A phenylalanine on a loop stands out in this site on a bacterial MmcQ/YjbR family DNA-binding protein, where it is joined by methionines, lysines and a tryptophan. The binder is a nanobody. All structures and binding effects described here are model predictions, and experiments might show something different.

Target sequence: MDLETIRDFALSFKESSEGFPFDSDTLVFKVAGKMFLLVSLEYNPIKMSLKHLPEKGLDYREQYSSVEGAYHMNKTHWSSVVLDGSIDWETLRSWIQDSHDLVVSSLPKYKQKELRGDA

Starting nanobody: QVQLVESGGGSVQPGGSLRLSCVVSGYISSDYAVGWFRQVPGKGLEWVSGIAWDTGFTYYADSVKGRFTISQDNAKNTVYLQMNSLKPEDTAMYYCAAGNVEYFREGGVDYWGKGTQVTVSS

Here is the predicted structure of the unmutated complex.
């Protein structure tokens, strides 16, 4: 599983985009202008950070040694995953989907309908 | 409706430290950053540091990395800039600012504070 696989999936969401708003080493994916996934390119293996409900973050960190509270970020809602192959793609993809959905749920209702109703 | 009120400026000797505070009132959009710019007399504004409001992601201009630390107080709408190892070239008017993260470091600012003076001299 590689960066292109992550990029392809993250960009498959309606109104998603990618960019480097902070620095040249942090690839950020947004949906309707809101961040839902960050990929730290300076590490080998690379790390990705994603949003979750607080209790889910605790569960991920207990189950997987490759998951930790996101550095330089709100650790209650954000966790970093070291992409070392210990977590399969189907699991990671579901977490990316959940992060996207959580961020969409914070948007105005007309926007949520627009993003979800067309899917 | 958004107001940014700075404090903590002053005069210090080279090598000294200061901590600036910015109290944020009003609603800041989750896709915004809050941070600091500075103005040296006769020069343009220079971005210093920012913190993304939603994620808490911190970032810095190369000229201040390792010396300055931006932080946000939990649940209190206050942003701090801890400035260590101050140099005469850090002398400037420091402005708290807020704007969309996409353009913030490039000067895309929607809200400005009035500024607080920092003077570093022997």

Residues are numbered sequentially along each chain, without an antibody scheme. The target's phenylalanine, F22, initially meets binder A52, F57 and Y59 in CDR2, and V101 and R105 in CDR3. Each mutant is built on the best design so far and compared with it, and substitutions are always in the binder.

T55D+G56Y+F57V alters a stretch of CDR2 where T55 rests on target M35, M73 and W78 and pairs its backbone with that of N74, G56 grazes target H72 and M73, and F57 lies against target F22 and T26. The mutant is predicted to bind worse and is set aside. No reliable binding geometry emerges. A charge beside the methionines or the lost aromatic ring could be responsible, but the substitutions cannot be separated.

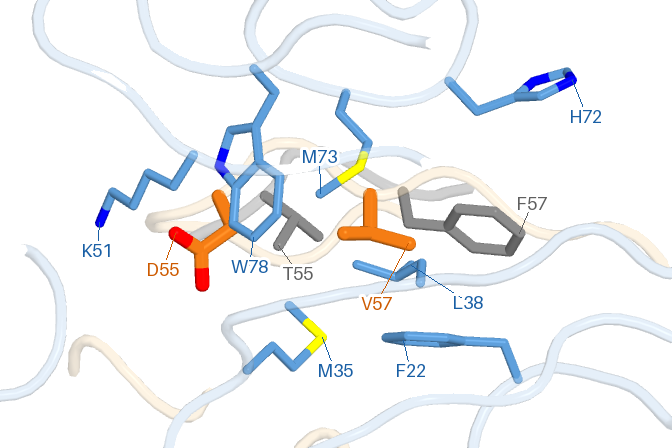
T55D and F57V are shown with old side chains in gray, new ones in orange, and target residues including F22, M35, M73 and W78 in blue. The close-ups each come from a single predicted structure, whose polar contacts are dashed; the description keeps to bonds found in a majority of the models.

S30Q lengthens a CDR1 residue that hydrogen-bonds to target K34. Predicted binding is about the same, so serine stays. Glutamine only brushes K34, while elsewhere binder F57 reaches target M73 and binder T58 hydrogen-bonds to target H72, perhaps offsetting the loss.

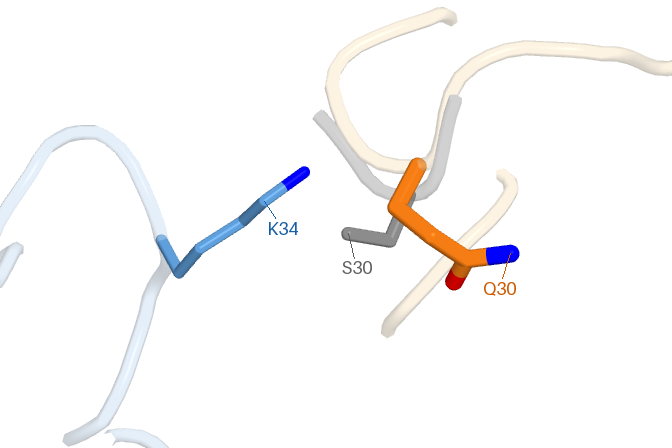
S30Q is shown with target K34.

T55Y+G56E+F57Y replaces the threonine on target M35, M73 and W78, the glycine near H72 and M73, and the phenylalanine on F22 and T26. Together these substitutions are predicted to strengthen binding, and all are carried forward. Y55 lies against target M35 and W78, hydrogen-bonds to the M35 backbone and retains the backbone pairing with N74. E56 touches and hydrogen-bonds to target N74, and Y57 contacts target F22, L38 and M73. Elsewhere, binder T58 pairs with the backbone of target H72 and binder R105 settles against target F22 and D23, although binder D54 loses its salt bridge to target K51. Closer engagement of the target loop around N74 plausibly helps, but no single substitution can be credited.

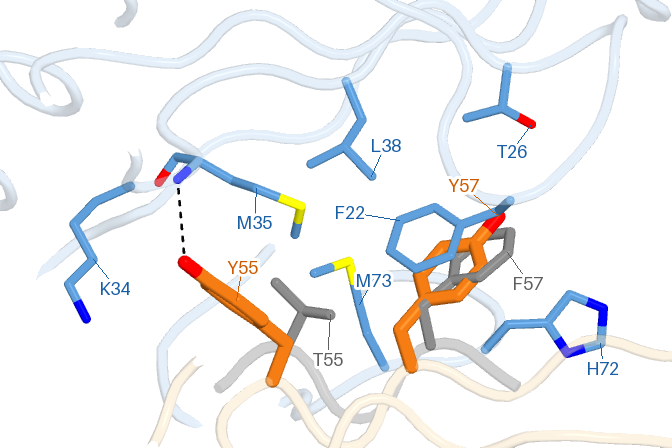
T55Y and F57Y are shown with target residues including F22, M35, L38 and M73.

A52I+E56G enlarges the alanine against target F22 and removes the side chain that bonds to target N74. This mutant is predicted to bind far worse and is dropped. It cannot be placed on the target with confidence, leaving both crowding at F22 and the lost hydrogen bond as possible causes.

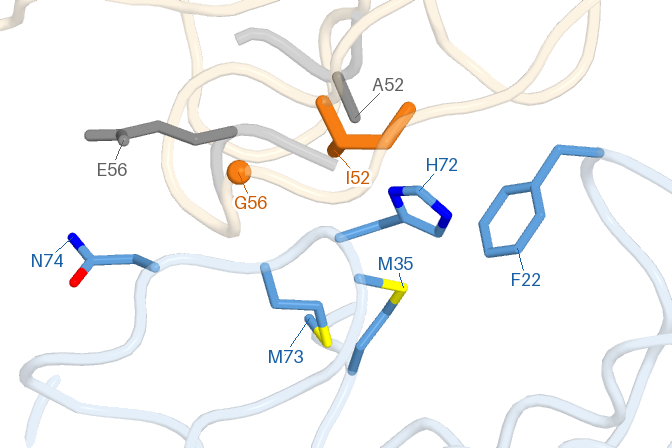
A52I and E56G are shown with target F22, M35, H72, M73 and N74.

Y55I+E56G removes the same glutamate from target N74, along with the tyrosine on target M35 and W78. Predicted binding hardly changes, and neither substitution is kept. I55 fits against target M35, M73 and W78, G56 makes only glancing contact, and binder Y57 gains a hydrogen bond to target T26. The glutamate thus seems dispensable, at least beside isoleucine.

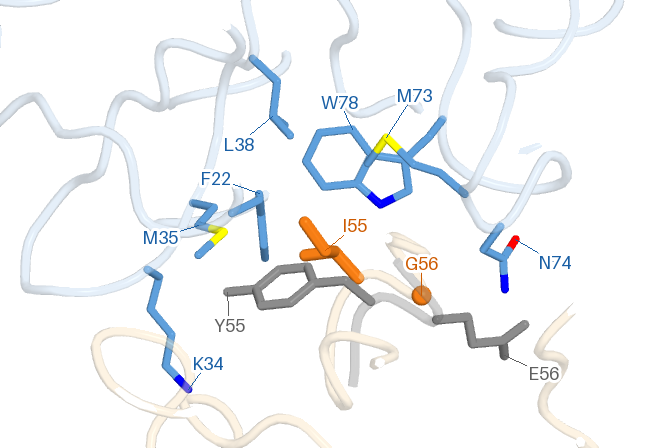
Y55I and E56G are shown with target residues including M35, M73, N74 and W78.

Y55F+Y57H+R105K changes the tyrosine bonded to the target's M35 backbone, the tyrosine on target F22, L38 and M73, and the arginine that lies on target F22 and D23 and bonds to the F22 backbone. The combination is predicted to weaken binding greatly and is discarded. No dependable complex is available to show why. Each exchange looks modest, but those at 57 and 105 both disturb partners of F22, and their costs may add up.

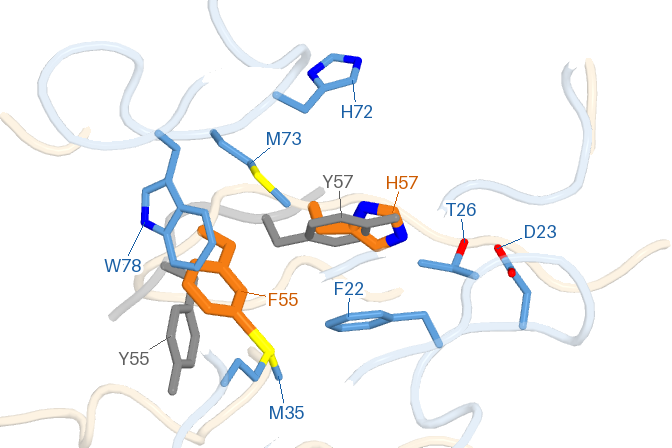
Y55F and Y57H are shown with target residues including F22, M35, M73 and W78.

T58E+E102I affects the threonine whose backbone pairs with target H72 and the CDR3 glutamate that forms a salt bridge with target K30. Predicted to bind far worse, the mutant is not retained, and its position on the target is uncertain. Isoleucine cannot balance the lysine's charge, which is a likely cost, though the new charge at 58 may also contribute.

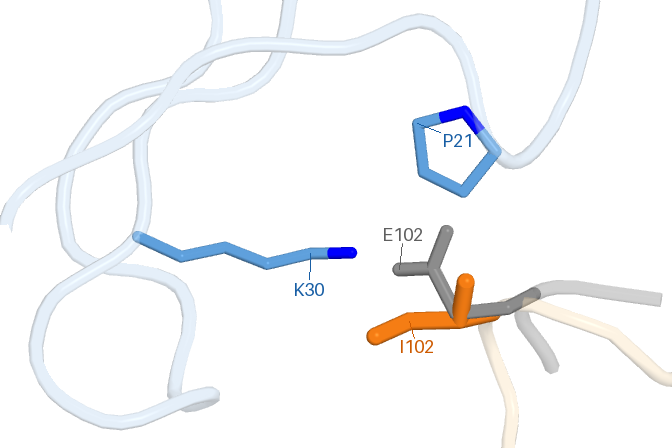
E102I is shown with target P21 and K30.

A52I alone puts a branched side chain in place of the methyl group touching target F22. It is predicted to weaken binding severely, so alanine remains. Although no trustworthy geometry results, the likely reading is that F22 leaves little room here. This substitution could by itself account for the outcome of A52I+E56G.

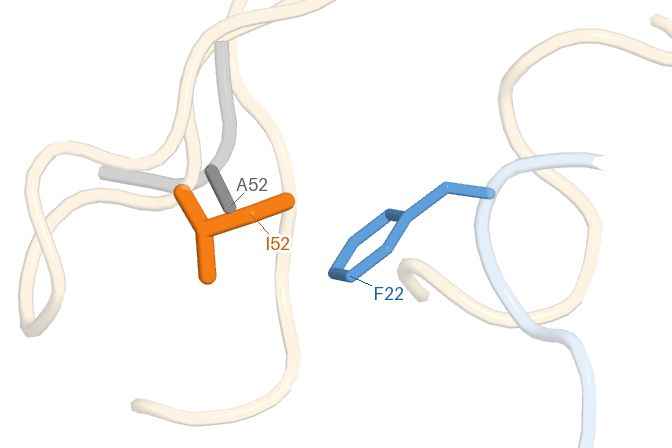
A52I is shown with target F22.

E102D shortens the acidic side chain paired with target K30 by one methylene. The mutant is predicted to bind better and becomes the best design so far. Aspartate makes the same salt bridge, so the contacts do not explain the gain. A shorter side chain may give up less freedom on binding.

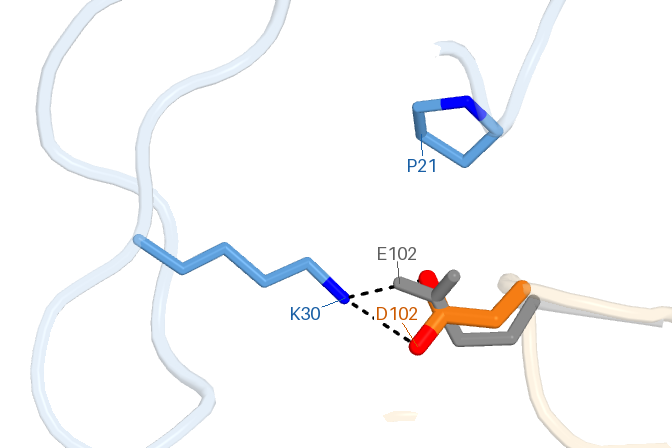
E102D is shown with target P21 and K30.

D31N neutralizes a CDR1 aspartate that, in the best design so far, forms a salt bridge with target K34. Predicted binding is essentially unchanged, and the substitution is left behind. Asparagine finds no lasting contact, suggesting that this salt bridge contributes little.

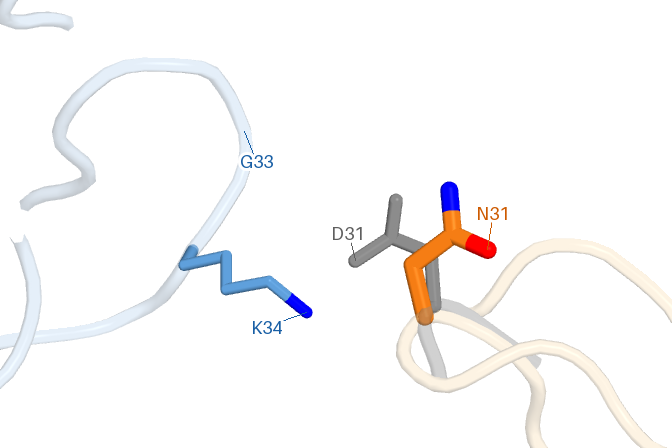
D31N is shown with target G33 and K34.

D31Y+Y55T replaces that same partner of target K34 and returns the tyrosine on target M35 and W78 to threonine. The pair is predicted to strengthen binding and is carried forward. Y31 lies along target G33 and K34 and hydrogen-bonds to the backbone of A32. T55 contacts target M35, M73 and W78 and keeps the N74 backbone pairing, while binder V101 regains contact with M35. The broader CDR1 contact may supply the gain, but neither substitution is tested alone.

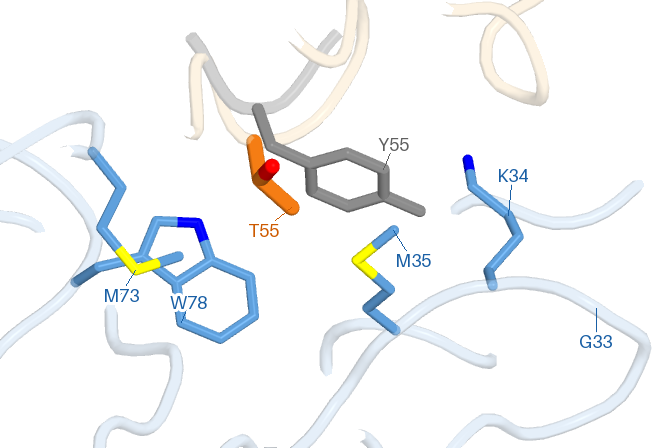
Y55T is shown with target G33, K34, M35, M73 and W78.

T55H introduces an imidazole where threonine meets target M35, M73, W78 and the N74 backbone. The mutant is predicted to bind much worse and is rejected. Histidine touches the same hydrophobic side chains, but the backbone hydrogen bond disappears, as does the contact of binder V101 with M35. Size alone is an unlikely cause, since tyrosine is accommodated, and isoleucine is tolerated without that bond. Perhaps a polar ring is costly among these residues when no hydrogen bond compensates.

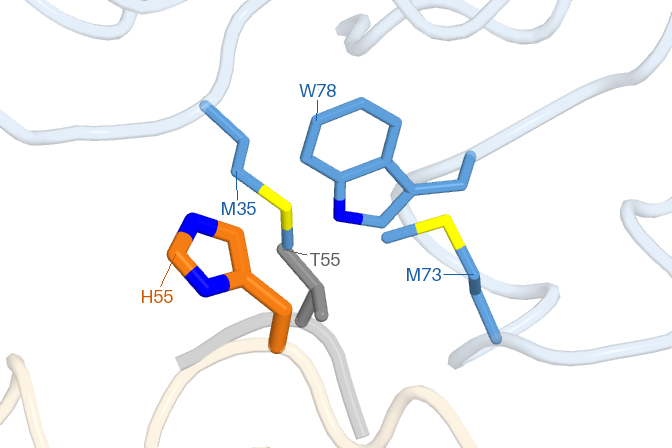
T55H is shown with target M35, M73 and W78.

S30N+D54P+T58S changes the serine bonded to target K34, an aspartate that only skims target K34 and K51, and the threonine paired with target H72. These substitutions are predicted to weaken binding sharply, and none is kept. S58 preserves the backbone pairing, but N30 and P54 make no stable contact, and binder V101 leaves target M35. Proline may distort CDR2, although its effect is not isolated.

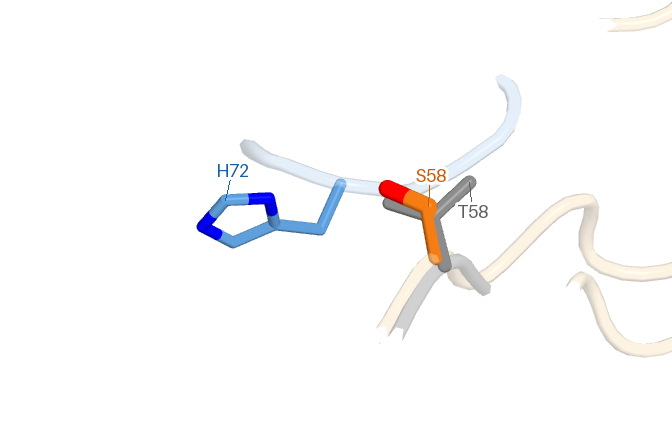
T58S is shown with target H72.

T55N places an amide where threonine touches target M35, M73 and W78 and pairs with N74. This mutant is predicted to bind better and is adopted. Asparagine gives up M35 but keeps the other contacts, and binder T58 adds a hydrogen bond to the backbone of target H72. The benefit may come from a better alignment of CDR2 with that target loop.

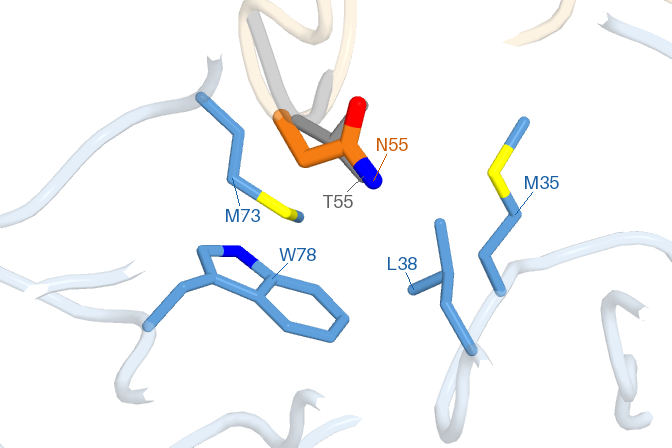
T55N is shown with target M35, L38, M73 and W78.

Y59V exchanges an aromatic ring against target F22 for a short, branched side chain. The substitution is predicted to weaken binding greatly, so tyrosine stays. Valine still touches F22 and binder Y57 gains contact with target T26, but binder T58 loses its added bond to target H72. That loss and thinner coverage of F22 could both contribute.

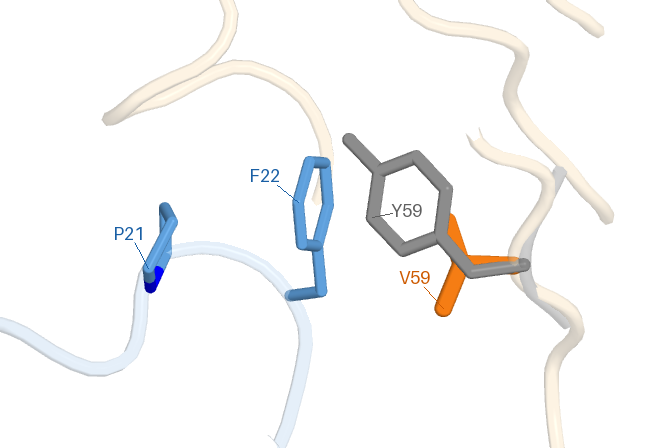
Y59V is shown with target P21 and F22.

The best design overall carries D31Y+T55N+G56E+F57Y+E102D. It is predicted to bind far better than the starting nanobody, and its interface is modelled with confidence.

Final nanobody: QVQLVESGGGSVQPGGSLRLSCVVSGYISSYYAVGWFRQVPGKGLEWVSGIAWDNEYTYYADSVKGRFTISQDNAKNTVYLQMNSLKPEDTAMYYCAAGNVDYFREGGVDYWGKGTQVTVSS

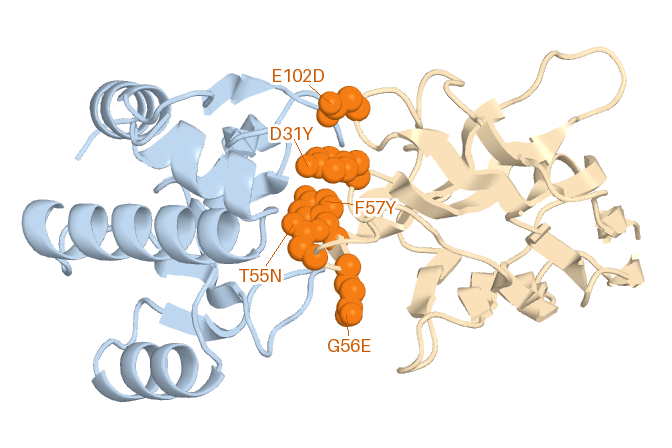
The final complex is shown with the target in pale blue, the binder in pale orange, and side chains that differ from the start as orange spheres.

The predictions favor a binder that surrounds target F22 with a small alanine at 52, tyrosines at 57 and 59, valine at 101, and an arginine at 105 that also hydrogen-bonds to the target backbone from F20 to F22. They favor backbone pairing of binder positions 55 and 58 with target N74 and H72, with asparagine preferred to threonine at 55, while glutamate at 56 appears optional. Target K30 is best matched by a short acidic side chain at 102, whereas target K34 seems to need no opposite charge and accepts serine at 30 and tyrosine at 31. The clearest things to avoid are added bulk at 52, histidine at 55 and a small aliphatic residue at 59. Proline at 54, aspartate at 55, smaller residues at 57 and a hydrophobic residue at 102 are also suspect, though only on the evidence of combined substitutions.